Side-chain replacements in a nanobody against SoxZ

How does a binder hold a surface of β-strands and loop, where exposed backbone needs hydrogen-bond partners and greasy side chains lie right beside charged ones? That was the problem posed by this site on the sulfur oxidation protein SoxZ from Campylobacterota.

Here was the target: MAKMKIKAKEKGGVVKVKAMFTSLMADKEESIKKGIKPEYIKYIVAKVNDAVVFEVSTSGFMSENPLVKFKFNGKSGDEITFTTIDNNEKTETGSEKIK

And here was the starting binder, a nanobody of 120 residues: DVQLVESGGGLVQAGGSLRLSCAASGFTSSSTVMYWGRQAPGKGREWVSGISSSDVGEAYASSVKGRFTISRDNAKNTLYLQMNNLKPEDTALYYCAKFVLDGGDYYDYWGQGTQVTVSS

Predicted complex (target, then binder):
Amino acid sequence: MAKMKIKAKEKGGVVKVKAMFTSLMADKEESIKKGIKPEYIKYIVAKVNDAVVFEVSTSGFMSENPLVKFKFNGKSGDEITFTTIDNNEKTETGSEKIK
Amino acid sequence: DVQLVESGGGLVQAGGSLRLSCAASGFTSSSTVMYWGRQAPGKGREWVSGISSSDVGEAYASSVKGRFTISRDNAKNTLYLQMNNLKPEDTALYYCAKFVLDGGDYYDYWGQGTQVTVSS
Repeated sequence: MAKMKIKAKEKGGVVKVKAMFTSLMADKEESIKKGIKPEYIKYIVAKVNDAVVFEVSTSGFMSENPLVKFKFNGKSGDEITFTTIDNNEKTETGSEKIK
Repeated sequence: DVQLVESGGGLVQAGGSLRLSCAASGFTSSSTVMYWGRQAPGKGREWVSGISSSDVGEAYASSVKGRFTISRDNAKNTLYLQMNNLKPEDTALYYCAKFVLDGGDYYDYWGQGTQVTVSS
């Protein structure tokens, strides 16, 4: 289960975003040894008003606590929504108001 | 044909720096989502850093946060990874990759990799 910690703040029409995605995967080798399928995020996308403002791939590999940083033109009060897709095609969403 | 050729690896002392390069051909790198991964001996593959299809952002694994910087040079169709304050645990074969989403399926194209060895 991934948790999202999103910070988005606007100044002068520019929104700065930092987000951390916590993955429970600690060791792929240990998971395989125990017969447990490792879970990891493959793709992260962020949207504001249905427009993609950021996308990045974490595909093909285990990722531990990815930190995402980006900027875009936007306004405080709008909502930024992140969607993650993991290696089992499971999606998770999280939202935050831009401050 | 899609080709990704990594270079810039080598042997470096802990605390040192290296800059990896990934020369891309067969596609325009600035229009795609790309990333760096690595694999240490006897370990699974690990994602390191990714760059958006725009110049607006990037992402990093927590283990490299503050030490590594991903970038690209669109004129040279080349992806970079600047690695600072290297640690022995950064020792790995480093790959650059192109991400493709086609019809709901996720695909990766990888290069052959460049070896980074960090001595203590």

Every verdict on binding, like every structure, came from prediction rather than measurement. Residues are numbered sequentially along each chain, without an antibody numbering scheme.

In the starting model, the binder's E58 and Y60 paired backbone to backbone with the target's K69 and L67. Framework residues R45, W47 and W110 gathered around the target's F61, while CDR1 and CDR3 met the strands carrying the target's S57 and Y43. Each variant was built on the best design so far, the current lead, and ranked against it.

1. S52Y weakened predicted binding. This CDR2 serine had rested against the target's F54 and hydrogen-bonded to the backbone of its E55. With tyrosine there, the binder could not be placed reliably. Both residues carry a hydroxyl, but tyrosine holds it at the far end of a ring, for which there was probably no room.

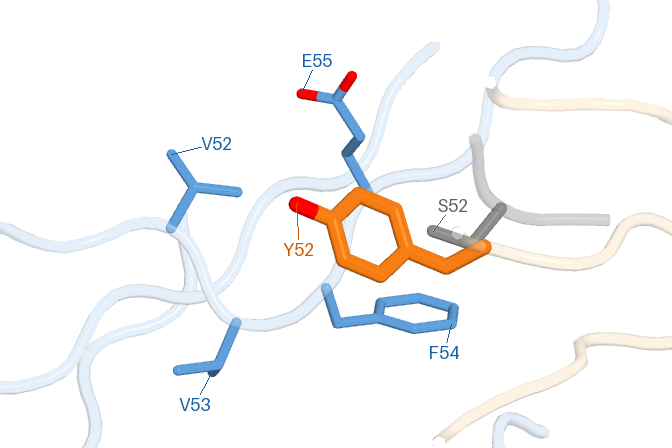
S52Y beside the target's F54 and E55, with the old side chain in gray, the new one in orange and target residues in blue. The close-ups each come from a single predicted structure, whose polar contacts are dashed; the text goes by what most predictions agree on, which may be fewer bonds.

2. With V33I in place, the binder was predicted to outperform the current lead. In CDR1, isoleucine lay against the target's E55, V56 and S57, just as valine had. Its extra carbon presumably filled the space over that strand more completely, and the gain came even though the binder's W47 lost touch with the target's F61. V33I was carried forward.

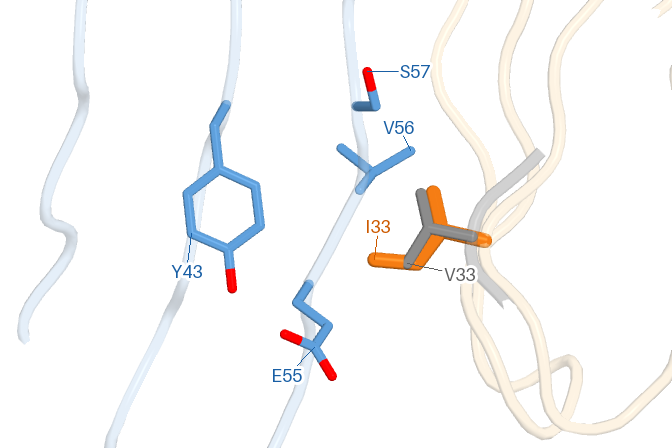
V33I among the target's Y43, E55, V56 and S57.

3. The change was A59I, and the modelled hold on the target became far looser. The methyl group of this CDR2 alanine had nestled against the target's V56 and V68, and the variant gave no dependable structure. Notice that the binder residues on either side paired with the target's backbone. A bulkier group here may have pried those strands apart.

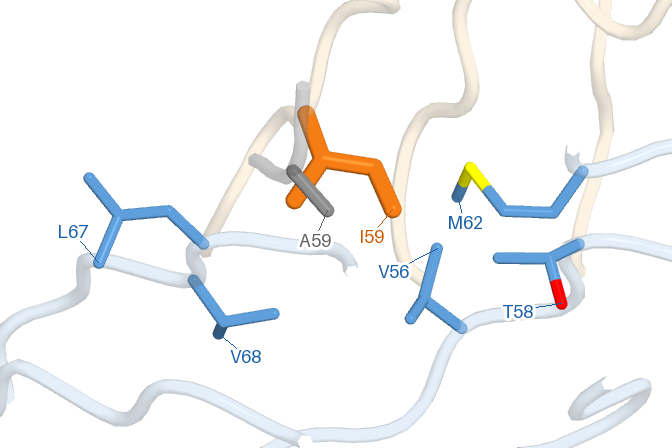
A59I with the target's V56, L67 and V68.

4. Here's what S53R did to this binder: it raised predicted affinity sharply. The CDR2 serine had only grazed the target's E55, whereas arginine lay along that glutamate and formed a salt bridge with it. A long, positive side chain seemed well matched to the acid, even though the binder's V56 lost its contact with the target's F54. This variant became the current lead.

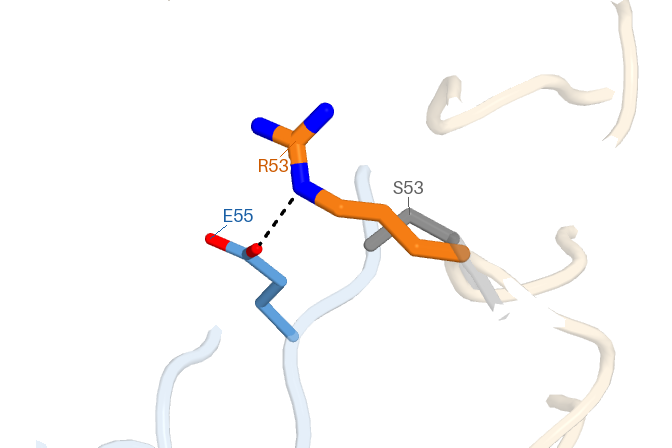
S53R and the target's E55.

5. G57E greatly destabilized the computed complex. The glycine, in CDR2, had sat at the fringe of the target's F54, K69 and F70. You might have expected glutamate to find that lysine, but no trustworthy arrangement emerged. Perhaps the position lacked room for a side chain, or needed a backbone shape that glycine adopts easily.

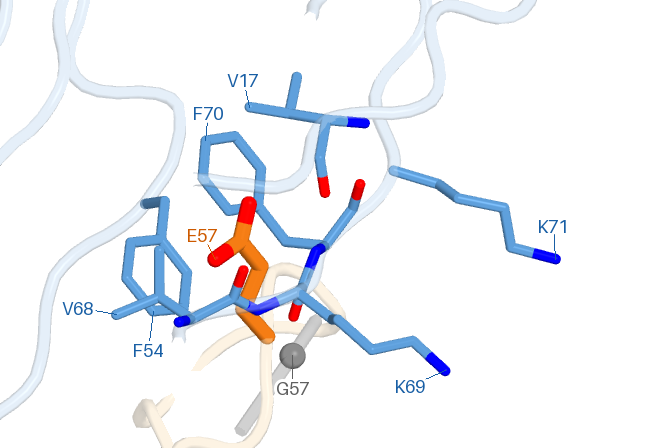
G57E laid onto the earlier design's pose, near the target's F54, K69, F70 and K71.

6. With F99I installed, the nanobody was predicted to be a far inferior binder. This CDR3 residue still touched the target's Y43 and S57, but the binder's Y35 came away from the target's S57, and the binder's Y106 from the target's I85. The flat ring may therefore have supported its neighbors in a way that a branched chain could not.

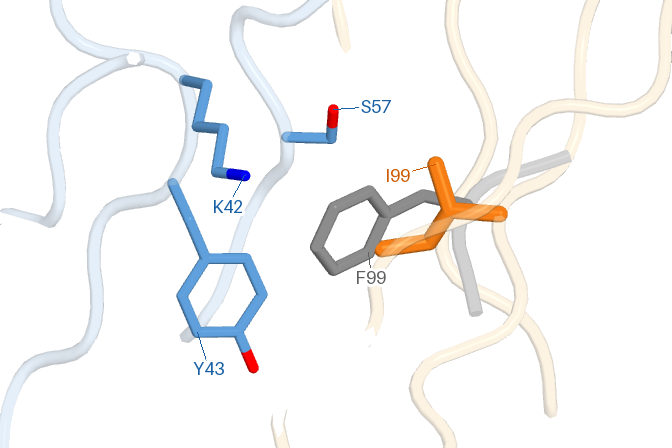
F99I beside the target's K42, Y43 and S57.

7. I33R severely weakened predicted binding. Isoleucine had covered the target's strand from E55 to S57, and with arginine the model settled on no clear placement. Although the target's E55 offered a negative charge nearby, a long, charged group was probably too hard to accommodate in this close-packed spot.

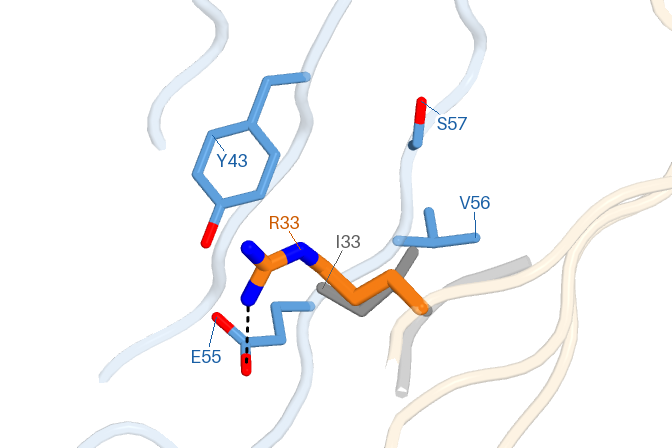
I33R with the target's Y43, E55, V56 and S57.

8. With I33H in place, the binder fell far below the current lead in the predictions. Again there was no reliable structure to set beside isoleucine's packing on the target's E55, V56 and S57. Histidine is shorter than arginine and usually neutral, so its polarity or its rigid ring was the likelier difficulty.

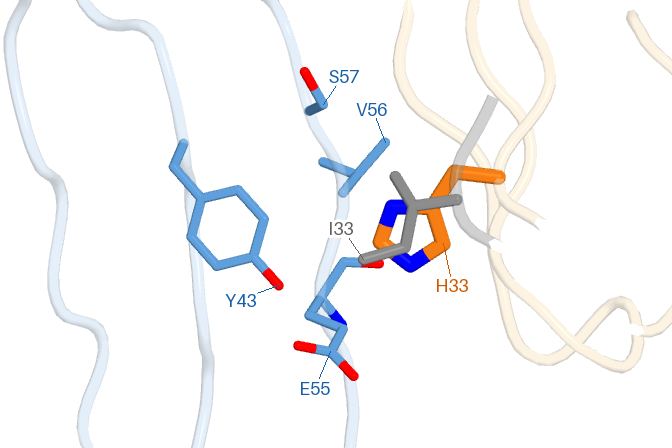
I33H near the target's Y43 and the strand from E55 to S57.

9. The replacement was I33T, and the expected grip was much looser. Threonine kept the packing against the target's V56, gave up E55 and hydrogen-bonded to the backbone of S57. New contacts formed around the target's S59, while the binder's A59 left the target's V56 and the binder's W47 lost a backbone bond to the target's M62. Threonine branches as isoleucine does, but its polar bonding apparently could not make up for the missing nonpolar bulk.

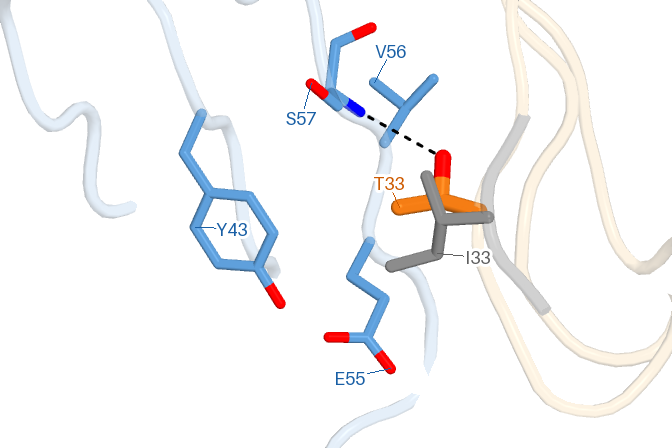
I33T alongside the target's Y43, E55, V56 and S57.

10. And what did F99V do? It lowered computed affinity a great deal. Valine reached the target's S57 but no longer its Y43, and the binder's Y106 again parted from the target's I85. Taken with the isoleucine result, this suggested that hydrophobicity alone was insufficient at position 99, and that the ring's size or shape mattered.

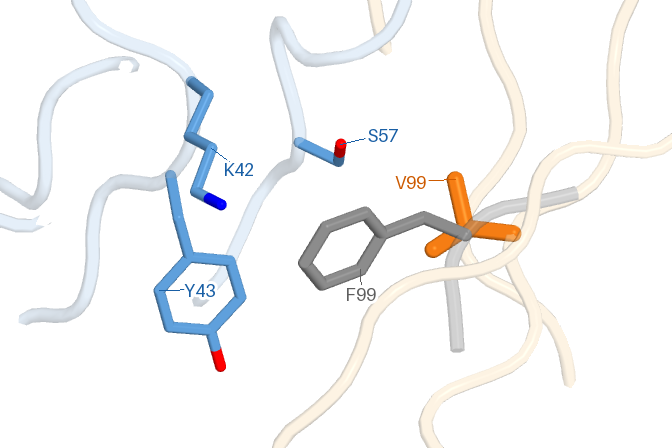
F99V with the target's K42, Y43 and S57.

11. S54G and D105R together stabilized the predicted complex. Neither position, the first in CDR2 and the second in CDR3, made a lasting contact with the target before or after. Elsewhere, the binder's V56 gained packing against the target's F70, and the binder's R53 stopped lying along the target's E55 but kept the salt bridge. These contacts did not clearly explain the gain, and neither replacement could be credited alone. Both entered the current lead.

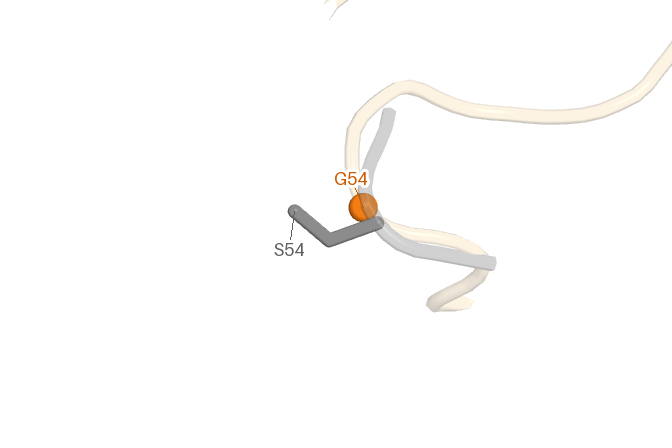
S54G, with no target residue close enough to be drawn.

12. With I51V and R53N installed, the binder was modelled as far inferior. In CDR2, residue 51 only brushed the target's V56 in either form. Asparagine 53 packed against the target's E55 and hydrogen-bonded to it, including backbone to backbone, yet the salt bridge was gone. Losing the charge pair was a plausible cause, although I51V may have shared the blame.

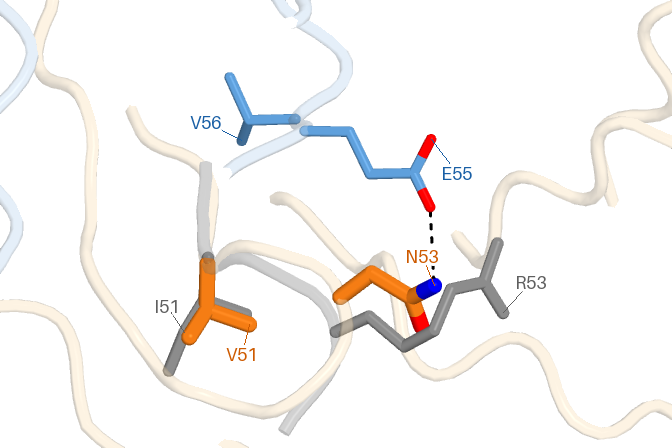
R53N and I51V near the target's E55 and V56.

13. Y106S greatly weakened expected binding. This CDR3 tyrosine had spread across the target's K42, Y43 and I85, whereas serine offered just a hydrogen bond to K42. Farther off, the binder's W47 and S62 lost their backbone pairing with the target's M62 and E64. A hydroxyl without the broad ring seemed a poor substitute.

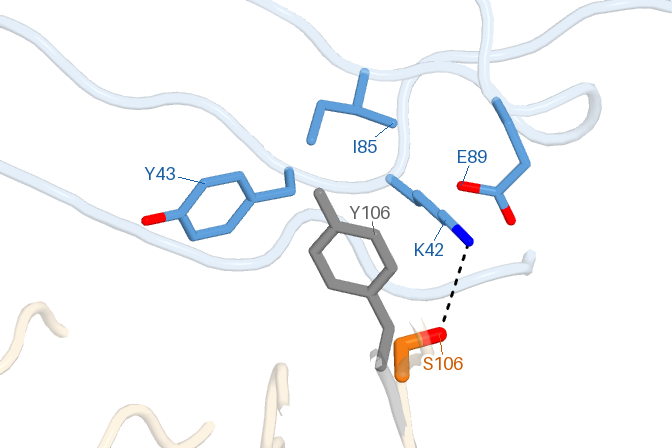
Y106S among the target's K42, Y43, I85 and E89.

14. With Y106P in place, the binder was computed to trail the current lead by a wide margin. Proline touched the target's K42 but missed Y43 and I85. The same backbone bonds to the target's loop disappeared, as did the contact between the binder's R45 and the target's F61. Proline may have strained CDR3, but the loss it shared with serine was the aromatic surface.

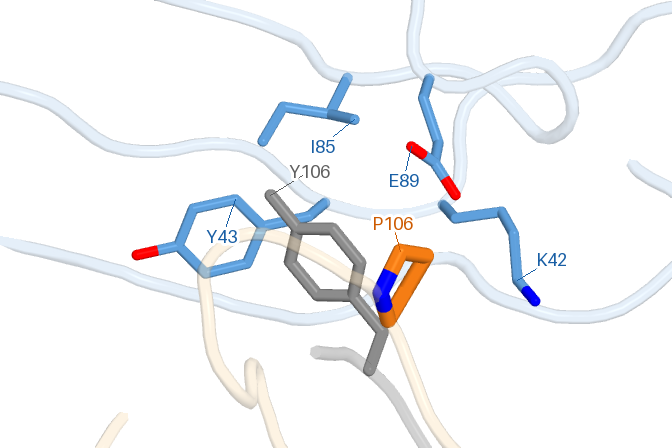
Y106P beside the target's K42, Y43, I85 and E89.

15. The change was I33L, and the predicted hold was looser. Leucine kept the target's E55 and V56 but traded S57 for Y43, and the binder's S62 lost its backbone pairing with the target's E64. The setback was smaller than with arginine, histidine or threonine. Since leucine and isoleucine are isomers, the position apparently cared about where the chain branched as well as how greasy it was.

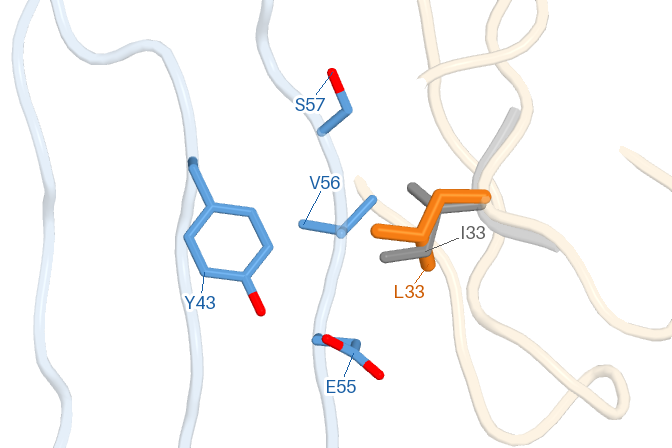
I33L among the target's Y43, E55, V56 and S57.

16. Here's what D108G did: it left modelled affinity about the same. This CDR3 residue only skimmed the target's S59, with or without its side chain. Elsewhere, the binder's Y35 and R45 gained hydrogen bonds to the backbone of the target's loop, while its W47, V56 and L101 lost some packing. Those shifts may have cancelled out, and the current lead kept its aspartate.

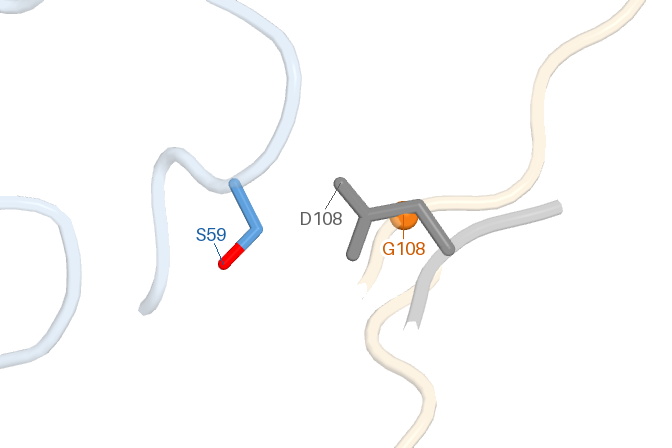
D108G and the target's S59.

17. G50F with L101M strongly destabilized the predicted complex. G50, in CDR2, had made glancing contact with the target's V56 and S57, and L101, in CDR3, had leaned on the target's Y43. The variant could not be positioned with any certainty. A ring in place of glycine may well have collided with the target's strand, but neither replacement was tried alone.

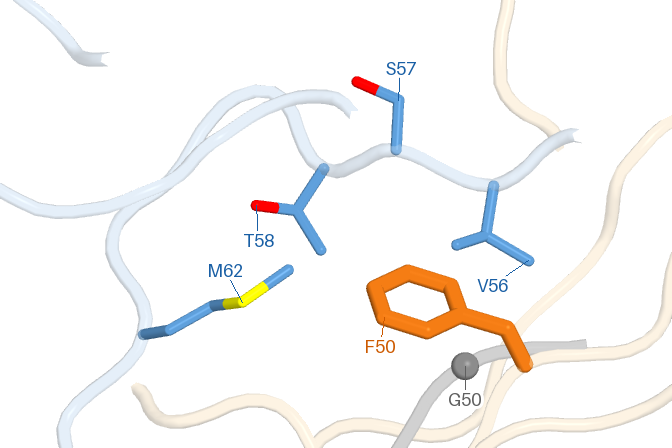
G50F near the target's V56, S57, T58 and M62.

The best design overall was variant 11, which carried V33I, S53R, S54G and D105R. It ranked far above the start in predicted binding, and its interface was modelled with confidence.

Here was its sequence: DVQLVESGGGLVQAGGSLRLSCAASGFTSSSTIMYWGRQAPGKGREWVSGISRGDVGEAYASSVKGRFTISRDNAKNTLYLQMNNLKPEDTALYYCAKFVLDGGRYYDYWGQGTQVTVSS

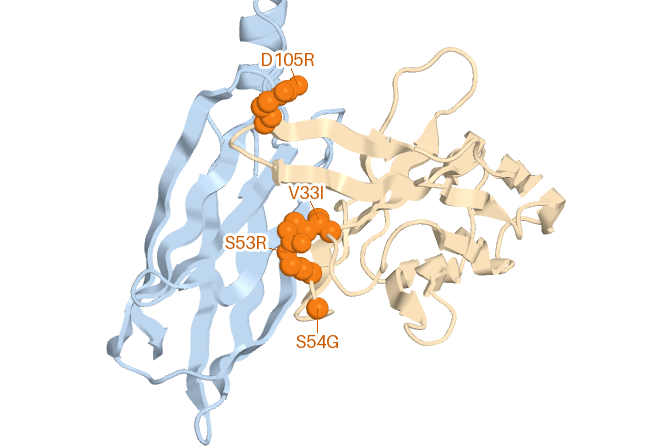
The whole final complex, with the target in pale blue, the binder in pale orange and the side chains that differ from the start as orange spheres.

So what did this target want from a binder? The favored model rested on backbone pairing, from the binder's E58 and Y60 to the target's K69 and L67, and on framework residues R45, W47, S62 and W110 holding the loop around the target's F61. None of those positions was varied. On that base, the predictions favored a nonpolar, β-branched side chain at binder position 33, with isoleucine the best of those tried, and arginine at 53 to pair with the target's E55. They also favored the aromatic rings of the binder's F99 and Y106 around the target's Y43. The binder's G54 and R105 helped as a pair for unclear reasons, while its position 108 tolerated glycine.

As for what to avoid, the predictions went against trading those rings for smaller side chains and against polar or charged groups at position 33. They also went against the larger residues tried at the binder's S52, A59 and G57, and possibly at G50. Where the nanobody ran close along the target's strands, the predictions favored keeping it small.